Shaping a minibinder for 7,8-dihydroneopterin aldolase

The binder covers a mixed surface on bacterial 7,8-dihydroneopterin aldolase, an enzyme of folate synthesis: one side of a helix, neighbouring strands and the loops around them. Nonpolar side chains lie among charged ones here, and the 70-residue minibinder meets them mainly with its second and third helices.

Target sequence: MDSIRINDLKIPARHGVYDFEKSKDGIFEIDLELFCNLKGAGISDRLGDTLDYQEIISFTIEEFTKKRYKLVEAVAESVCRRLLKEFQIEKVVIRVRKPHAPIKADFKNVEVELTRVKK

Starting binder sequence: SREEYRRLAERFARMSRDAGRRGDMEASISYFALYAMYKNLAEGAEFDEEELEWLERFSRDAMEEYERSQ

Backbone model:
Amino acid sequence: MDSIRINDLKIPARHGVYDFEKSKDGIFEIDLELFCNLKGAGISDRLGDTLDYQEIISFTIEEFTKKRYKLVEAVAESVCRRLLKEFQIEKVVIRVRKPHAPIKADFKNVEVELTRVKK
Amino acid sequence: SREEYRRLAERFARMSRDAGRRGDMEASISYFALYAMYKNLAEGAEFDEEELEWLERFSRDAMEEYERSQ
Repeated sequence: MDSIRINDLKIPARHGVYDFEKSKDGIFEIDLELFCNLKGAGISDRLGDTLDYQEIISFTIEEFTKKRYKLVEAVAESVCRRLLKEFQIEKVVIRVRKPHAPIKADFKNVEVELTRVKK
Repeated sequence: SREEYRRLAERFARMSRDAGRRGDMEASISYFALYAMYKNLAEGAEFDEEELEWLERFSRDAMEEYERSQ
């Protein structure tokens, strides 16, 4: 199945509840993989036959910042469910990398990945 | 106040469009996120004290950077 990828979308937000989640920047990094049929657009060369990724980015930012969630999994779930409902997308993969927590451990970040399929 | 939040949302929406027209997509996205958060506040969303302090600092930095870009 064909896909469009939006990589490293940086969204300011304050999700989380624990002390190690008090990062100063509050910049979350989001990847989206939007699975849909691109054959029609590839043949026609018409902008109207593909996904409007600008609209999807705006929608994602609005949904991601709509409210503060305790869990990154929860905001990721909400974004996935809303994208599948509002757009012609068969399957979405979202990856969310949260800001570096003030944890004394040797790692770069924590990433949550969800996959949701339209029913 | 909610009226103050509404004015800030409108300001960041304009800044986002302006940055986008100049091709500065990173700035455009940041300003759009600020618009979305102030819009939510104007519509009655509840932000705790720590979140509001972060938002105010981020907003001030964004406005200062925008002014320098003019």

All structures and binding outcomes here are computational predictions, and none has been measured. Each design makes its substitutions in the current lead, meaning the best binder so far, and is compared with it.

1. In binder helix 2, Phe32 rests against target Ser58, Ile61 and Glu62. Is p.Phe32Tyr one to keep or toss? Keep; predicted binding improves, and this becomes the current lead. Tyr32 retains those contacts and adds a hydrogen bond to Glu62, so its hydroxyl probably supplies a polar link without sacrificing the ring's fit. Elsewhere, binder Glu26 gains a salt bridge to target Lys10, while binder Asn40 loses some contact.

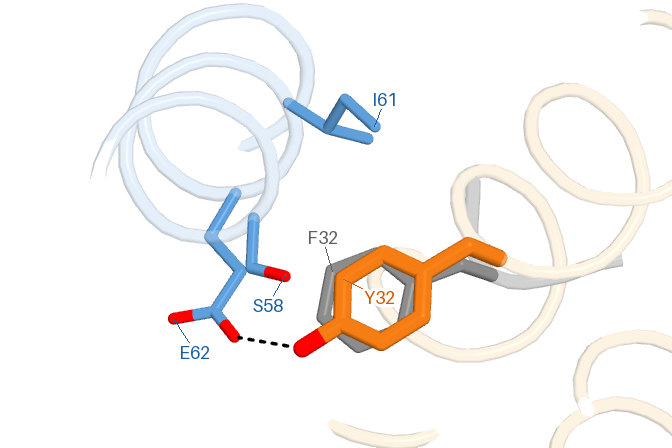
Binder p.Phe32Tyr beside target Ser58, Ile61 and Glu62, with the old side chain gray, the new one orange and target residues blue. Each close-up shows one of several predicted models, with close polar atoms joined by dashes; the description keeps to bonds found in a majority of the models.

2. Binder Asn40, in helix 2, hydrogen-bonds to the backbone of target Lys66. Is p.Asn40Leu a help, a hindrance or neither? A hindrance to predicted binding, so Asn40 stays. Leucine leans against Lys66, but its side chain cannot form hydrogen bonds, which may account for the loss.

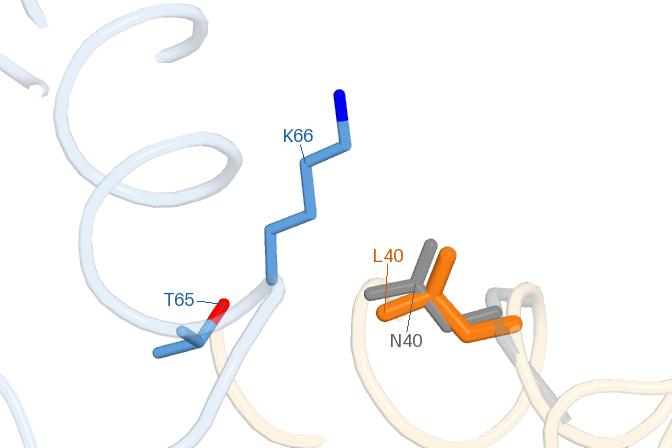
Binder p.Asn40Leu beside target Thr65 and Lys66.

3. The substitution p.Asn40Gln lengthens the amide side chain that bonds to target Lys66. Is this design at least as good as the current lead? No, its predicted binding falls short. Gln40 touches Lys66 and hydrogen-bonds to the backbone of target Glu62, while binder Glu50 gains a salt bridge to target Arg68. These contacts do not explain the decline.

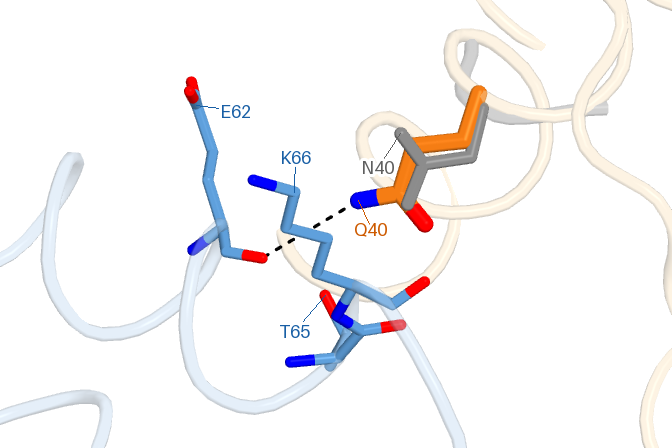
Binder p.Asn40Gln with target Glu62, Thr65 and Lys66.

4. Binder Ala33, in helix 2, sits against target Pro12. Should p.Ala33Tyr be considered a downgrade? Yes, a large one in predicted binding, and it is set aside. The binder cannot be placed reliably on the target. Alanine probably occupies a gap too tight for an aromatic ring.

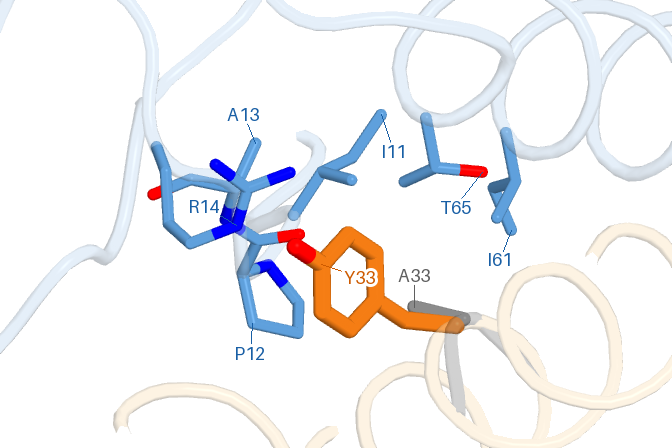
Binder p.Ala33Tyr, laid onto the earlier pose, near target Pro12, Ile61 and Thr65.

5. Binder Tyr35, in helix 2, grazes target Glu62, while binder Trp54, in helix 3, lies against target Pro12, Ala13 and Arg14. How do p.Tyr35Glu and p.Trp54Tyr together affect affinity? Predicted affinity decreases sharply, and neither is kept. No dependable arrangement of the complex emerges. A new negative charge near Glu62, a smaller ring at position 54, or both could be responsible.

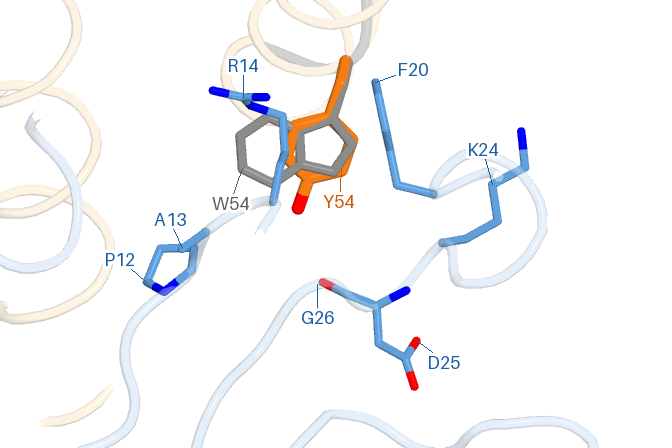
Binder p.Trp54Tyr, laid onto the earlier pose, near target Pro12, Ala13 and Arg14.

6. On its own, p.Trp54Tyr changes the ring covering target Pro12, Ala13 and Arg14: keep or toss? Toss; predicted binding worsens greatly, and the binder's placement is again uncertain. This substitution is thus sufficient for a large loss. Tyrosine's single ring probably cannot cover the surface spanned by tryptophan's fused rings.

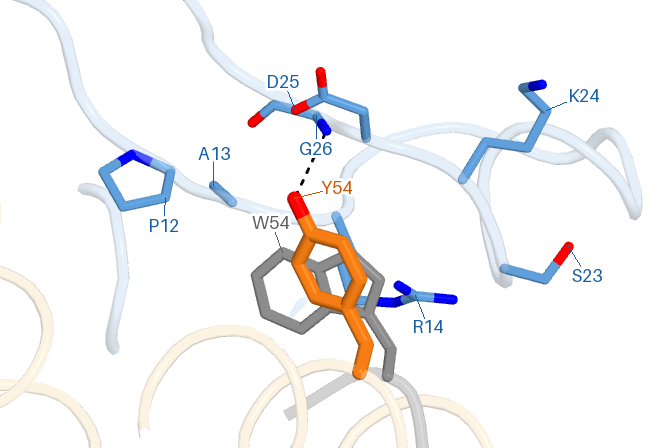
Binder p.Trp54Tyr with target Pro12, Ala13, Arg14 and Asp25.

7. With p.Trp54Asp, a short acidic side chain replaces the ring beside target Pro12, Ala13 and Arg14. Does that help, hinder or do neither? It severely hinders predicted binding, so Trp54 stays. The model offers no trustworthy contacts. Aspartate could in principle pair with Arg14, but probably gives up too much nonpolar surface.

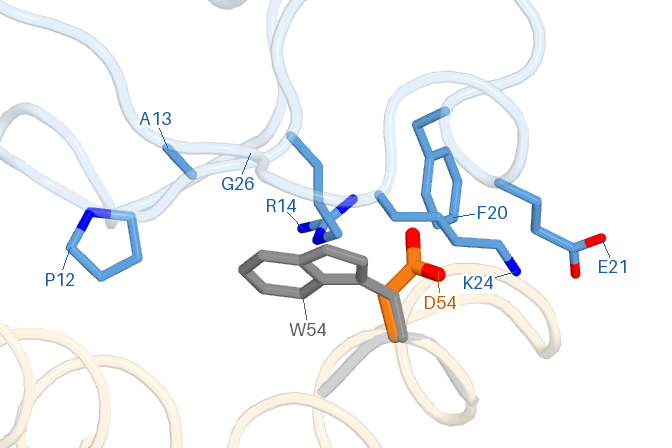
Binder p.Trp54Asp, laid onto the earlier pose, near target Pro12, Ala13 and Arg14.

8. The substitution p.Ala33Phe adds a wholly nonpolar ring where the binder's methyl group meets target Pro12. Does it clear the bar set by the current lead? No, predicted binding falls far short, with no reliable bound structure. Since phenylalanine fares as poorly as tyrosine, bulk is a likelier cause than tyrosine's hydroxyl.

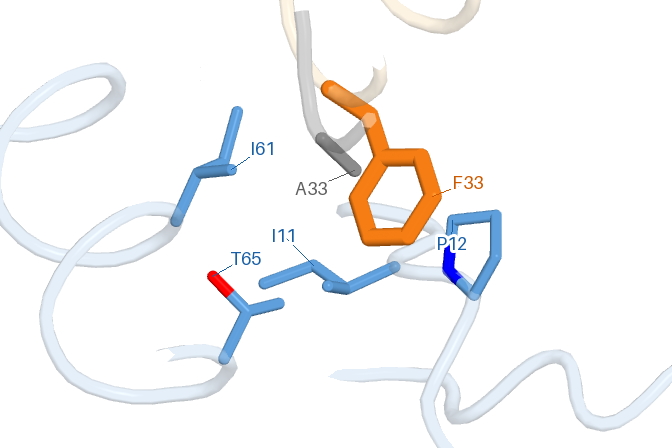
Binder p.Ala33Phe among target Ile11, Pro12, Ile61 and Thr65.

9. Binder Ser30, in helix 2, only brushes target Pro12. Is p.Ser30Ile a downgrade? No, it is a large upgrade in predicted binding and becomes the current lead. Ile30 settles against target Pro12 and Ile27, where a branched side chain with more nonpolar surface plausibly fits better than serine. Binder Glu26 also gains packing against target Lys10, and binder Glu50 forms a salt bridge with target Arg68.

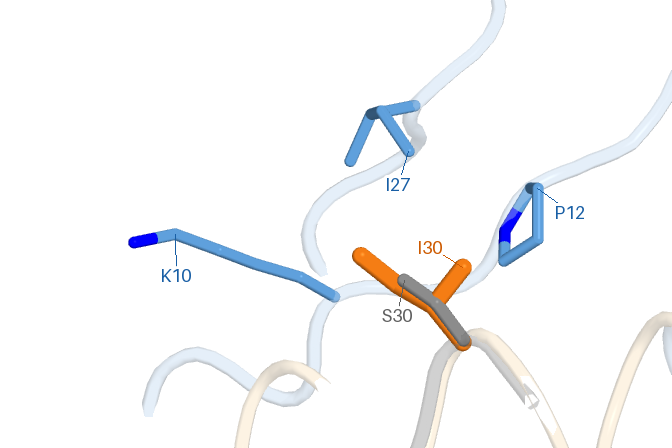
Binder p.Ser30Ile beside target Lys10, Pro12 and Ile27.

10. Binder Asn40 now makes only slight contact with target Thr65 and Lys66. What does p.Asn40Asp do to affinity? Predicted affinity decreases, so it is dropped. Asp40 touches the same residues just as lightly, leaving the cause unclear. Possibly a carboxylate, unable to donate hydrogen bonds, is a poor neighbour for the target's backbone carbonyls.

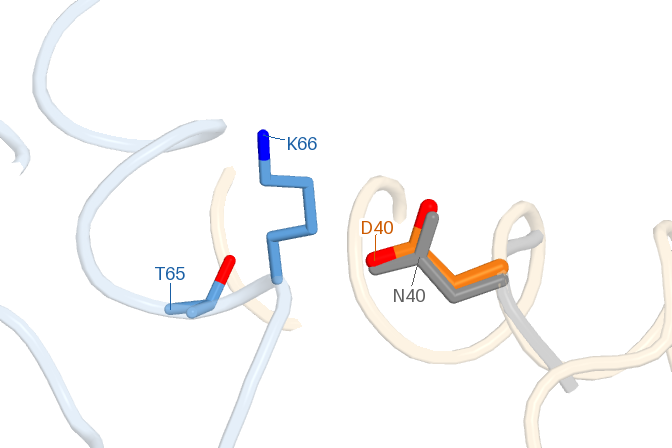
Binder p.Asn40Asp beside target Thr65 and Lys66.

11. The substitution p.Trp54Glu offers a longer acid than aspartate in place of the ring on target Pro12, Ala13 and Arg14. Keep or toss? Toss; computed binding is far worse. The complex cannot be modelled with confidence, and the extra reach apparently does not replace tryptophan's broad, flat face.

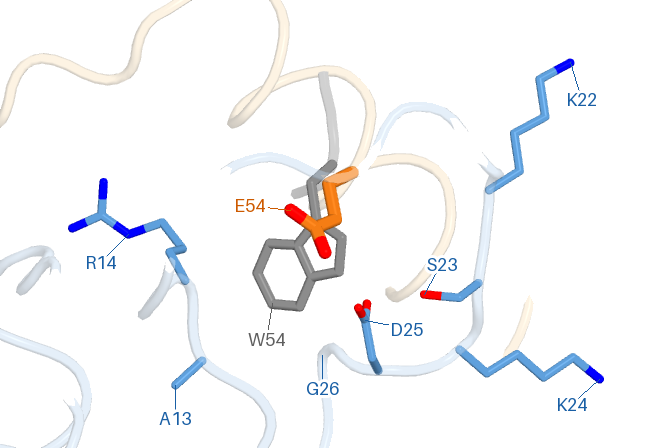
Binder p.Trp54Glu near target Ala13, Arg14 and Asp25.

12. Binder Asn40 skims target Thr65 and Lys66, while Phe47, in a binder loop, has no lasting target contact. Are p.Asn40Arg and p.Phe47Arg together a help, a hindrance or neither? A help to predicted binding, and both enter the current lead. Arg40 lies along Lys66 and hydrogen-bonds to the backbone of target Glu62. Arg47 finds no steady partner, and binder Glu26 loses its salt bridge to target Lys10. It is tempting to credit Arg40, but Gln40 makes similar contacts with a worse result, and neither arginine is tested alone.

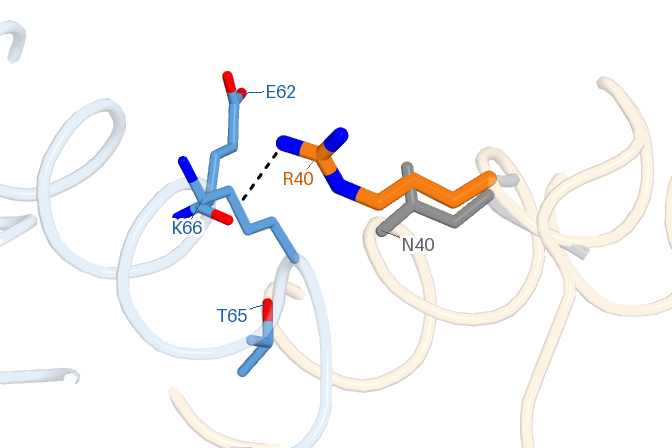
Binder p.Asn40Arg with target Glu62, Thr65 and Lys66.

13. Binder Arg57, in helix 3, just reaches target Phe20. Is p.Arg57Asn at least as good as the current lead? Yes, it roughly matches it in predicted binding, though it is not carried forward. Asn57 makes no consistent target contact, suggesting that arginine's glancing touch contributes little.

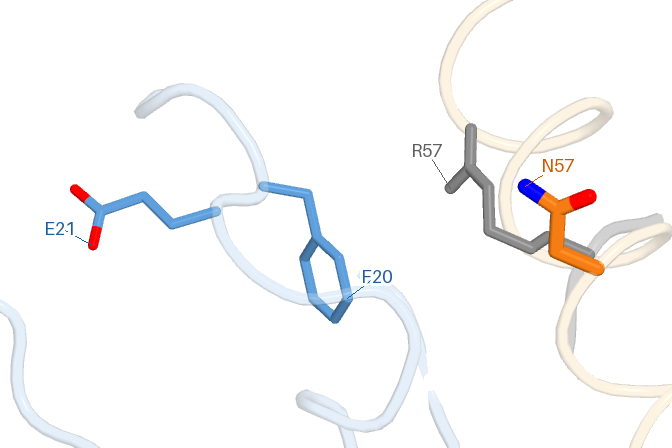
Binder p.Arg57Asn near target Phe20 and Glu21.

14. Binder Tyr32 covers target Ser58, Ile61 and Glu62, and binder Arg40 meets target Lys66; both hydrogen-bond to Glu62. Is combining p.Tyr32Ile with p.Arg40His a downgrade? Yes, a steep one in predicted binding, so neither is kept. His40 preserves arginine's contacts, whereas Ile32 retains only Ile61. Neighbouring contacts shift too: binder Ile30 loses its packing against target Pro12, and binder Lys39 gains a salt bridge to Glu62. Losing tyrosine's ring and hydroxyl seems the likelier cause, but the substitutions are not tested separately.

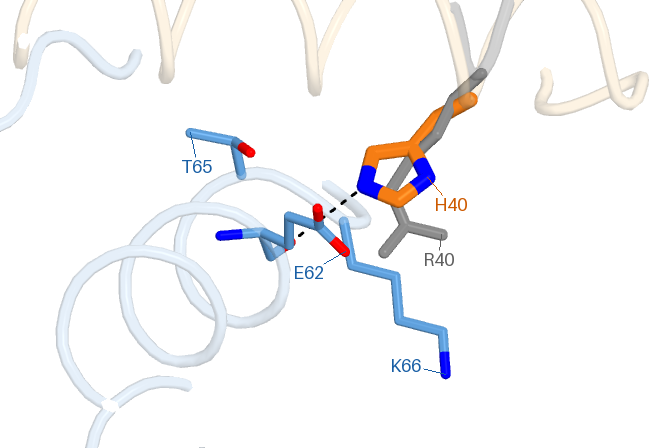
Binder p.Arg40His with target Glu62, Thr65 and Lys66.

15. In the current lead, Ile30 rests on target Pro12. How does p.Ile30Thr affect affinity? There is no discernible effect on predicted affinity, and Ile30 stays. Thr30 only grazes Pro12, while binder Ile29 and Ala36 gain contact with target Leu9 and Glu62, respectively. Those gains may compensate, or the beta-branched shape that threonine shares with isoleucine, and serine lacks, may be enough.

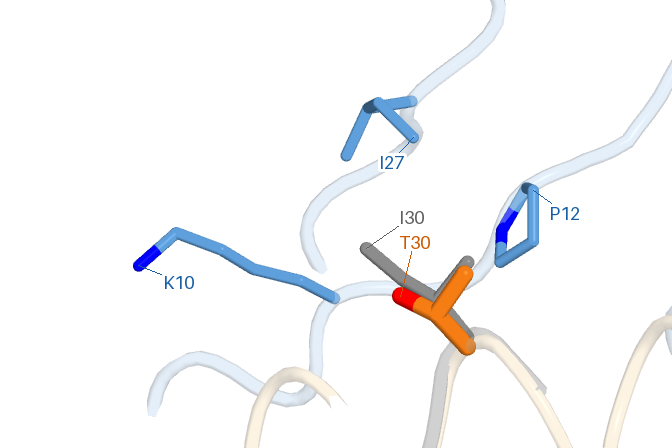
Binder p.Ile30Thr beside target Lys10, Pro12 and Ile27.

16. Binder Met37, in helix 2, presses against target Thr65. Is p.Met37Asn one to keep or toss? Toss; predicted binding worsens greatly. Asn37 scarcely reaches Thr65, although binder Arg40 gains packing against target Glu62. The short, polar amide probably leaves empty a space that methionine's flexible, nonpolar chain fills.

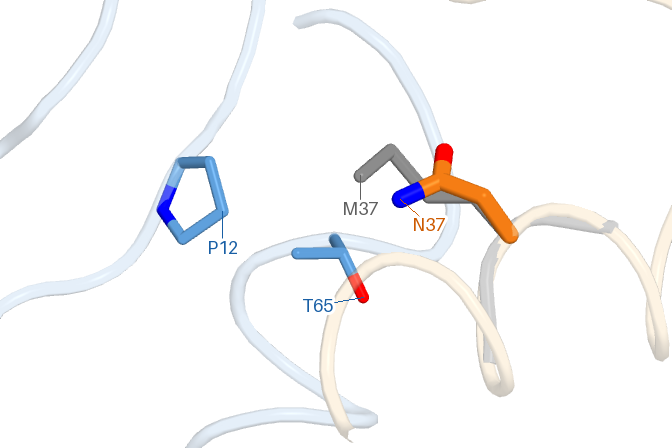
Binder p.Met37Asn beside target Pro12 and Thr65.

17. In binder helix 3, Glu50 forms salt bridges with target Arg14 and Arg68, and its neighbour Glu51 lies against both. Do p.Glu50His and p.Glu51Ser together help, hinder or do neither? They strongly hinder predicted binding and are set aside. His50 touches and hydrogen-bonds to Arg68, and Ser51 bonds to that residue's backbone, but neither holds Arg14. Contacts along binder helix 2 also rearrange. Removing negative charge beside the arginines is a plausible cause, though each substitution's share is unknown.

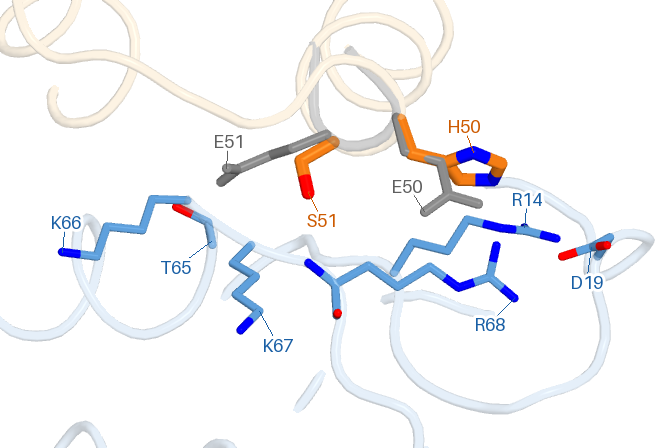
Binder p.Glu50His and p.Glu51Ser near target Arg14 and Arg68, with the old binder laid onto the new pose.

The best overall is design 12, which carries p.Ser30Ile, p.Phe32Tyr, p.Asn40Arg and p.Phe47Arg. It is predicted to bind far better than the starting binder, and its interface is modelled with confidence.

Final binder sequence: SREEYRRLAERFARMSRDAGRRGDMEASIIYYALYAMYKRLAEGAERDEEELEWLERFSRDAMEEYERSQ

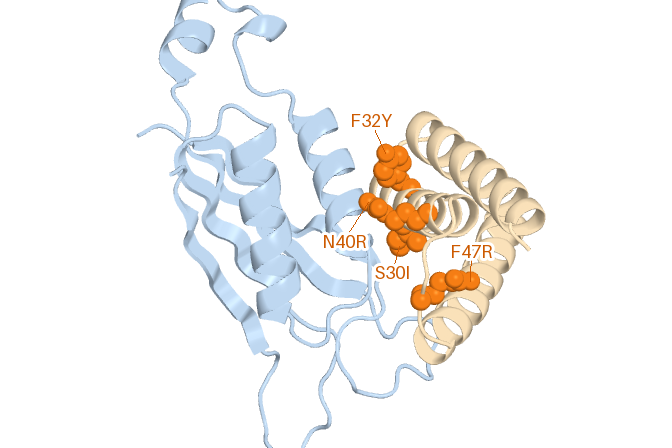
The whole final complex, with the target pale blue, the binder pale orange and side chains that differ from the start as orange spheres.

In binder helix 2, the predictions favor side chains sized to the surface between target Pro12 and the target helix. Position 30 suits a branched residue, isoleucine or threonine, over serine. Position 32 suits tyrosine, which combines ring packing with a hydrogen bond to target Glu62. Binder position 33 is best kept small, and position 37 long and nonpolar to reach target Thr65. Arginine at binder position 40 is supported only in combination with Arg47.

In binder helix 3, they favor tryptophan at position 54, spread over target Pro12, Ala13 and Arg14, and glutamates at binder positions 50 and 51, facing target Arg14 and Arg68. Binder position 57 appears more tolerant. The binder changes they argue against are aromatic rings at 33, asparagine at 37, leucine, glutamine or aspartate at 40, isoleucine at 32 paired with histidine at 40, removal of both acids at 50 and 51, and a smaller ring or an acid at 54.